A protein surface that mixes exposed backbone, acidic side chains and hydrophobic patches poses a problem of recognition: a partner must cover the greasy parts while replacing the hydrogen bonds that the polar parts make with water. Here the surface belongs to a single-stranded DNA-binding protein from unclassified Bacteroidota, and the partner is a nanobody.

Target sequence: MEQTVNKTVNKVELTGYMGADPSVFQISKNSKKAIVRMATNENFRNKVGDWEQRTSWHNVVLWGKLAEMADAELRKGMRISVAGRLSYRKYTGKDGQERFVTEVIASEVELLKAETKVSA

Starting nanobody: QVQLVESGGGSAQPGGSLRLSCAVSGSRFLIYTMGWFRQAPGKQRELVARIRSISGDTNYADSVKGRFTISRDNGWNTVYLQSNSLKPEDSAVYYCNVARMSLSKGGYEDYWGQGTQVTVSS

Structure prediction before any mutation:
Amino acid sequence: MEQTVNKTVNKVELTGYMGADPSVFQISKNSKKAIVRMATNENFRNKVGDWEQRTSWHNVVLWGKLAEMADAELRKGMRISVAGRLSYRKYTGKDGQERFVTEVIASEVELLKAETKVSA
Amino acid sequence: QVQLVESGGGSAQPGGSLRLSCAVSGSRFLIYTMGWFRQAPGKQRELVARIRSISGDTNYADSVKGRFTISRDNGWNTVYLQSNSLKPEDSAVYYCNVARMSLSKGGYEDYWGQGTQVTVSS
């Protein structure tokens, strides 16, 4: 009999464009955080057969060396690939209300060639 | 996977010009820098010119300033070296170089062409 250990899977892969320069925070002497806001686009066919485009925005969190490299190298409009995991977090806003945010905690981030688009 | 194809080398008279080209293909990653190095017989490989792909900032060896001009196309798939006012001491094998920045690895990855000979008559 084969014995397997089934573990849960939490993996995300994104490819898209940055909407702003990274927001960078020095959390402690040895802990840097960067937040990258990136867009992904999907084309889908609607009920009447026409193509539509949907844009989704993602909060990508980078820690440590990735945050340092992002601070130095990432800029608005760059195309990036991200591998990581989903993380769900809540916090209390300044108005006292709870807010929920979904984040991608990056394990890998790479700079990609921009794609040149020419509409047909 | 990444391929660099050099062209434009050959022979020139003193005071002449050559235009080197290097076409880069096969990379899905952003090319961070593009440049040219050269190596004459009995010497170490040296930087000739480098251009940062996004900003267009350039850096030249002192020996070629004012004579050589590096440029790249809008897509950053080709880097050029316009080599004017050539001298016999410019004779060397010229190597195309490109680099990408890997955020995950925290460093540069360099790619090199096979080299193209430039010979300036003495």

Every structure and binding effect described here is computed, not measured. Numbering runs sequentially along each chain and follows no antibody scheme.

In the starting design, the first running best, CDR1 lies along target residues E110 to K113 and also reaches E73. CDR3 spans the target strand around V109 and the helix bearing M69. All mutations are in the binder.

The first mutant combines S27W, R28P and S104H. S27 grazes target K113, R28 pairs with that residue's backbone, and S104 rests on target E108 while hydrogen-bonding to V109 and E110. Together these mutations are predicted to disfavor binding. No reliable pose emerges, but proline may distort the backbone pairing, and histidine may be too large for the serine's place.

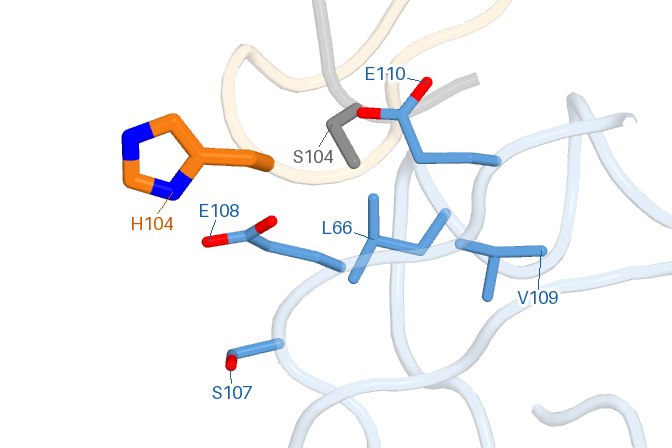
S104H beside target E108, V109 and E110, with the old side chain gray, the new one orange and target residues blue. Here and below, any dashes link polar atoms that lie close in one sampled model; the text counts only contacts that most of the models share.

S27D, F29W and L30V all fall in CDR1, where F29 lies against target E110 and L112, and L30 covers target L111 and L112 while pairing with the L111 backbone. This mutant is expected to engage the target far less tightly than the running best. Its placement is uncertain; reshaping two adjacent hydrophobic residues may spoil the loop's fit.

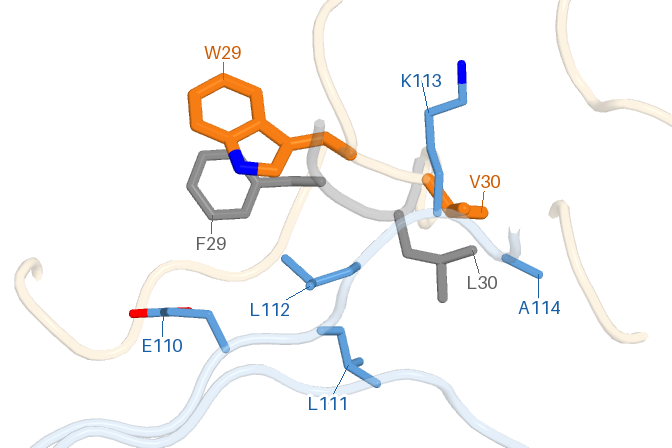
L30V and F29W, overlaid on the earlier pose, near target E110, L111 and L112.

R28F, R100S and S104N alter the backbone partner of target K113, a salt bridge to target E110, and the serine bonded to target V109 and E110. They yield a binder with a much weaker predicted grip. The model settles on no dependable arrangement, plausibly because two partners of the glutamate change at once.

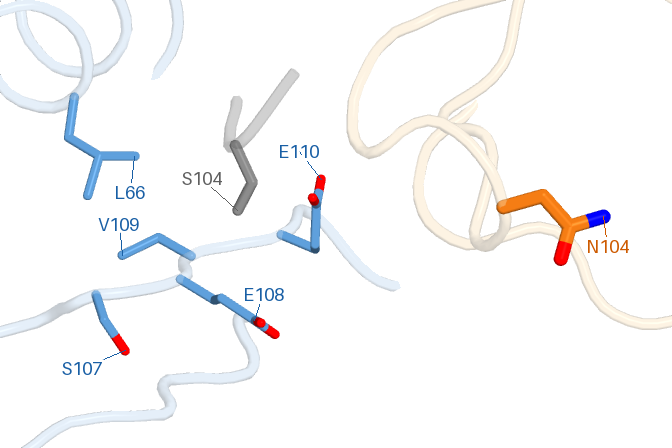
S104N, overlaid on the earlier pose, near target E108, V109 and E110.

Next come F29N, S102R and L103Y. F29 and S102 both contact target E110, while L103 nestles among target M69, A70, L74, V109 and L111. With these applied, predicted binding is reduced. The new contacts cannot be assigned, though tyrosine's bulk and hydroxyl seem ill suited to that hydrophobic hollow.

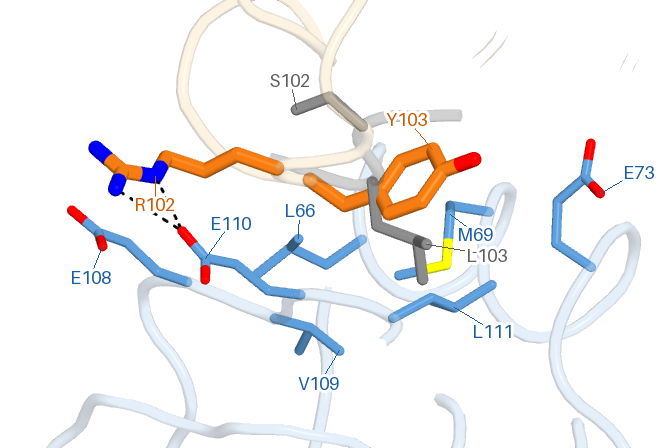
L103Y and S102R with target M69, V109, E110 and L111.

S27E and S104N replace one serine at the fringe of target K113 and another bonded to target V109 and E110. Computed binding falls sharply, and no trustworthy pose remains. Since S104 makes the closer contacts, its loss is the likelier cause, although the two mutations are not separated.

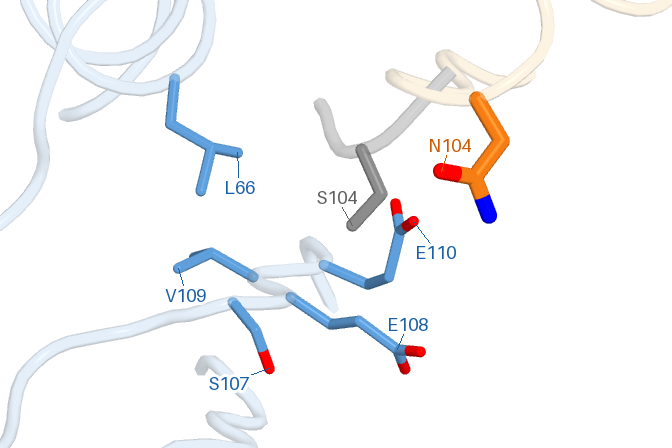
S104N, superimposed on the earlier pose, beside target S107 to E110.

F29Y adds a hydroxyl to the ring lying on target E110 and L112, and L103I moves a branch in the side chain between the target's helix and strand. For this mutant, predicted binding improves, and it becomes the running best. Y29 keeps the ring's contacts, I103 trades target A70 for E73, and binder S104 gains a main-chain hydrogen bond with target V109. Isoleucine may seat CDR3 better along the strand, but either mutation could be responsible.

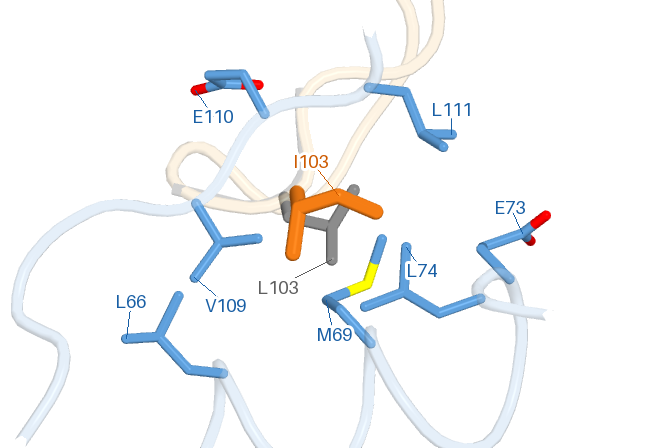
L103I among target M69, E73, L74, V109 and L111.

S27D, I103Y and S104M change the serine near target K113, the occupant of the hollow, and the serine bonded to target V109 and E110. In the model they strongly disfavor binding, leaving no credible pose. Methionine lacks serine's hydroxyl, and tyrosine may crowd the hollow.

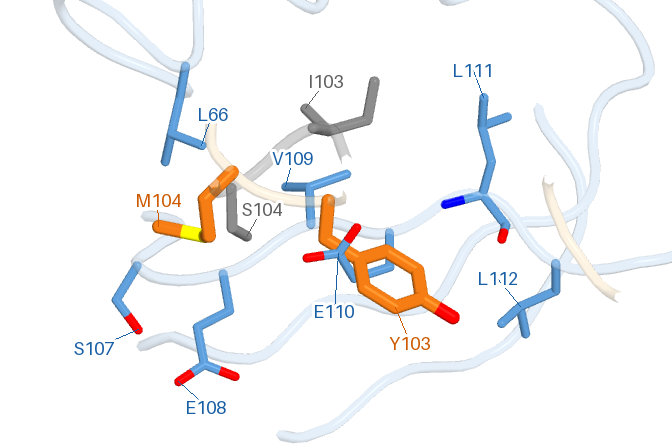
I103Y and S104M, overlaid on the earlier pose, near target L66, V109, E110 and L111.

S27T and R28D concern the residues that brush target K113 and pair with its backbone, respectively. The binder bearing them is predicted to engage more tightly, and both are carried forward. The contacts with target K113 persist, while binder Y29 slips off target L112. An acid might suit the nearby lysine, but the contacts do not explain the gain.

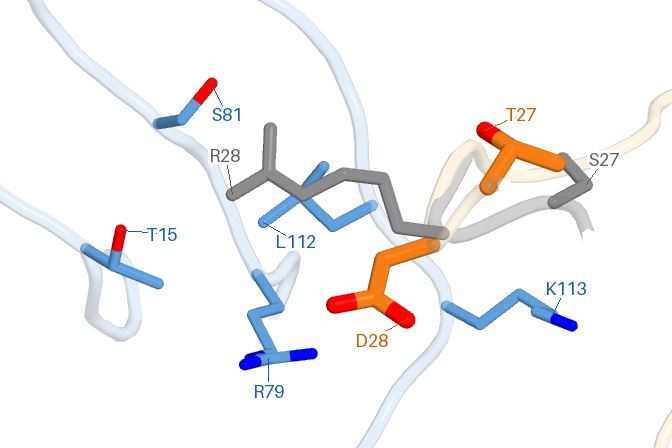
R28D and S27T near target R79, L112 and K113.

D28K, I54F and M101L span all three loops. D28 pairs with target K113, I54 has no lasting contact, and M101 leans on target M69 and E73. The result is a firmer modelled grip and a new running best.

F54 now reaches target G77 and M78, and L101 keeps the helix contacts. K28 and Y29 both touch target L112, T27 gains a backbone hydrogen bond to target K113, and I103 leaves target E73. The added CDR2 surface is an attractive, unproven explanation. Because either charge is accommodated at position 28, its backbone probably matters more than its charge.

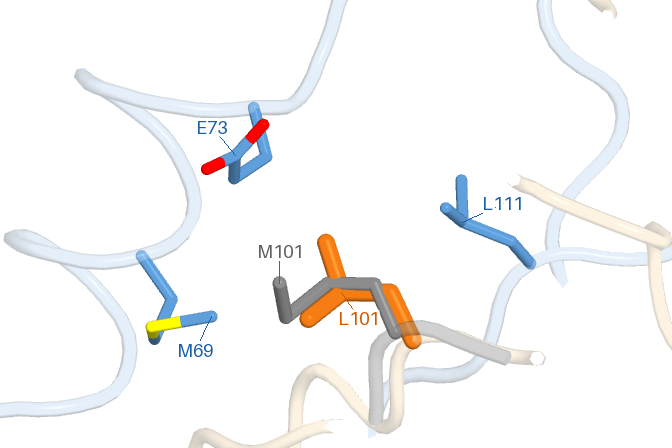
M101L beside target M69, E73 and L111.

R100Y and L101Q replace the arginine bridged to target E110 and the leucine on target M69 and E73. With these applied, binding is expected to be greatly reduced. No pose is well defined; the likely costs are a lost charge pair and poorer hydrophobic cover for the helix.

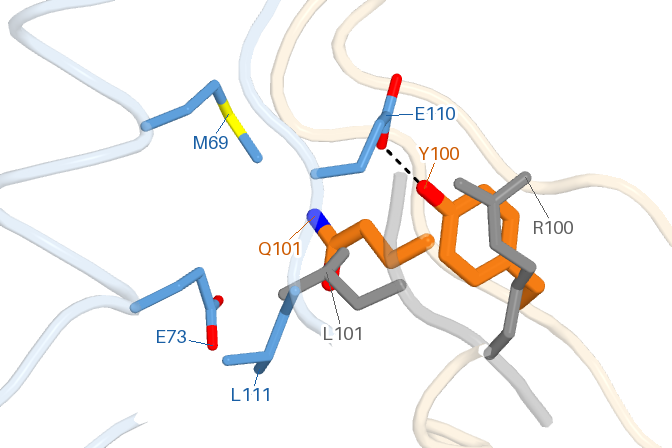
L101Q and R100Y with target M69, E73 and E110.

Y29L, L30M and S104N involve the CDR1 pair covering target E110 to L112 and the serine fastened to target V109 and E110. Predicted binding afterward is much reduced. M30 preserves the leucine's contacts, but binder K28 and L29 lose target L112. N104 touches target E108 and still bonds to the V109 backbone, yet gives up main-chain pairing and the bonds to E110. The binder's R100 salt bridge also goes. New contacts from binder Y108 to target E73 apparently cannot offset this frayed network.

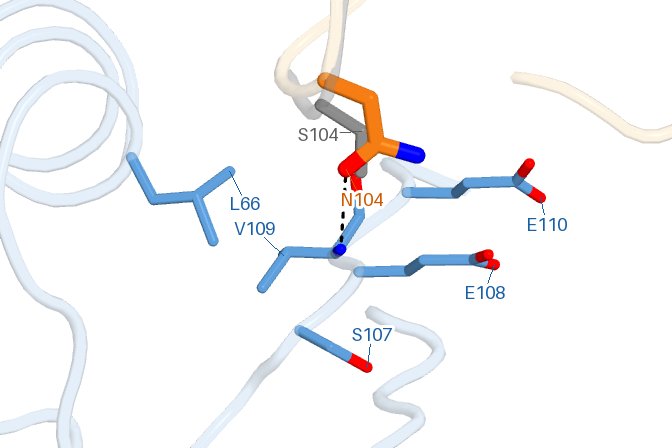
S104N against target E108, V109 and E110.

L101Y and S102R enlarge the residue on target M69 and E73 and the serine hydrogen-bonded to target E110. For this mutant, computed binding deteriorates severely. R102 forms a salt bridge with target E110, but Y101 retains only target M69. Although binder Y32 settles against target E73, T27 and I103 lose their backbone bonds and F54 leaves target G77. The added bulk may lever the binder out of register.

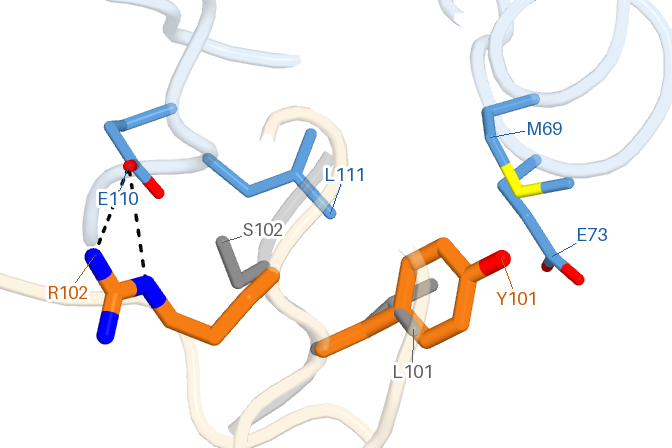
L101Y and S102R near target M69, E73 and E110.

Y29F, L101Y and I103F act on the ring over target E110 and L112, the leucine on the helix, and the isoleucine in the hollow. They are predicted to disfavor binding strongly. F29 and Y101 keep their predecessors' partners, and F103 additionally reaches target L66 and A70. However, F103 and S102 no longer bond to target E110, nor S104 to target V109. The larger ring seems to gain hydrophobic contact at the expense of hydrogen bonds, which a new one between binder Y108 and target E73 does not repay.

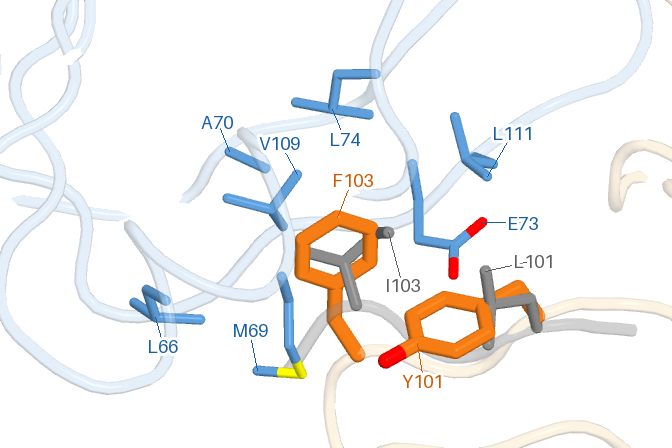
I103F and L101Y among target L66, M69, A70, E73 and V109.

L30M, Y32F and S104K replace the leucine on target L111 and L112, the tyrosine that bonds to target E73 and touches L111, and the strand-bound serine. This binder is modelled as engaging far less tightly than the running best, with no reliable placement. Removing two hydrogen-bonding hydroxyls probably outweighs any attraction between lysine and the acidic strand.

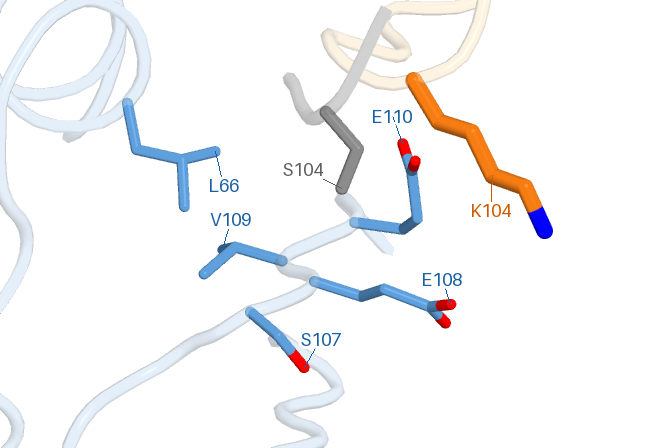
S104K, overlaid on the earlier pose, beside target E108, V109 and E110.

L101N and S104Q put amides where leucine meets target M69 and E73 and serine meets target V109 and E110. They yield a far looser predicted grip. The geometry is unresolved, but asparagine likely covers the methionine poorly, and glutamine may overshoot the serine's partners.

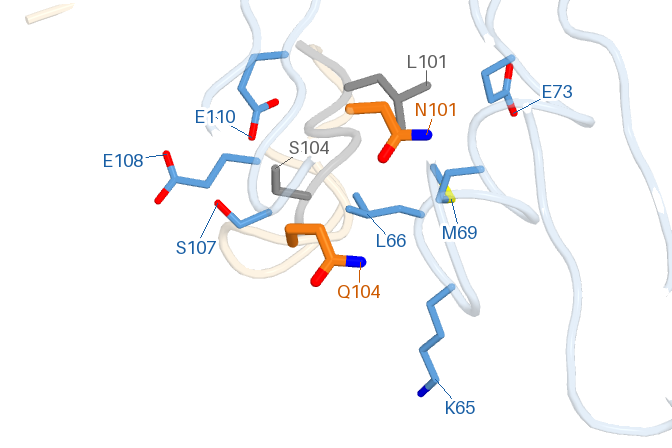
S104Q and L101N with target M69, E73, E108 and E110.

K28G and L30F alter residues that both touch target L112 and pair with the backbones of target K113 and L111, respectively. With these applied, expected binding drops steeply, and no convincing pose appears. Glycine may slacken the loop, while phenylalanine may hold it off the strand.

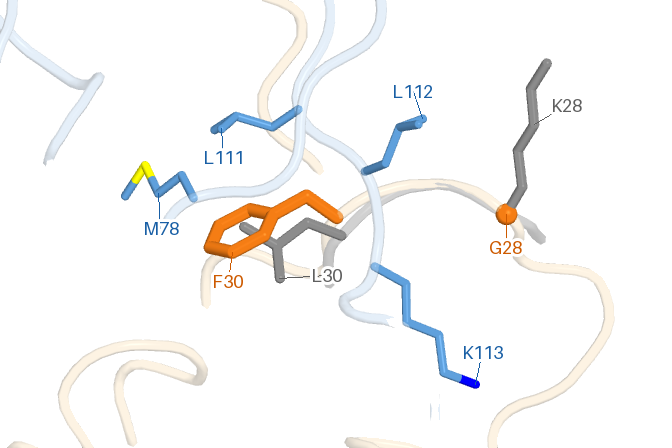
L30F and K28G near target M78, L111, L112 and K113.

The best design overall carries S27T, R28K, F29Y, I54F, M101L and L103I. It is predicted to bind far better than the start, through a confidently modelled interface.

Final sequence: QVQLVESGGGSAQPGGSLRLSCAVSGTKYLIYTMGWFRQAPGKQRELVARIRSFSGDTNYADSVKGRFTISRDNGWNTVYLQSNSLKPEDSAVYYCNVARLSISKGGYEDYWGQGTQVTVSS

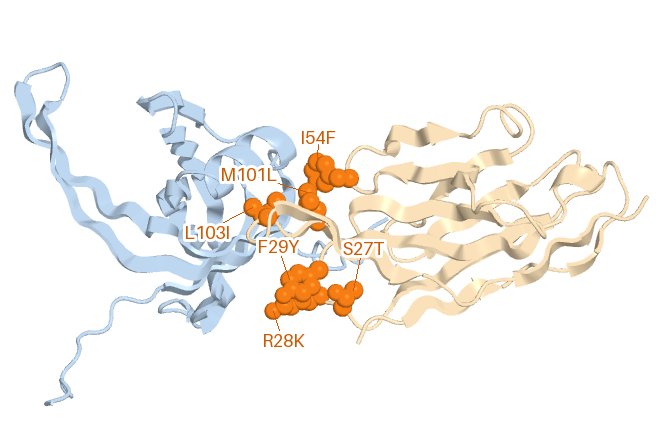
The final complex, with the target pale blue, the binder pale orange and side chains that differ from the start as orange spheres.

The predictions favor a binder that follows the target's backbone from V109 to K113 and surrounds E110 with polar partners, though every mutant carries several mutations, so single-position preferences remain inferences. In CDR3 they favor arginine at 100, small serines at 102 and 104, and aliphatic residues at 101 and 103 for the helix and hollow. In CDR1 they favor intact backbone pairing at 28 and 30, an aromatic ring at 29, leucine at 30 and tyrosine at 32. Phenylalanine at 54 extends the interface to target G77 and M78.

The changes to avoid are those that accompany weaker predicted binding: acids at 27, glycine or proline at 28, loss of the arginine at 100, amides or tyrosine at 101, aromatic rings at 103, and larger side chains in place of the serines at 102 and 104.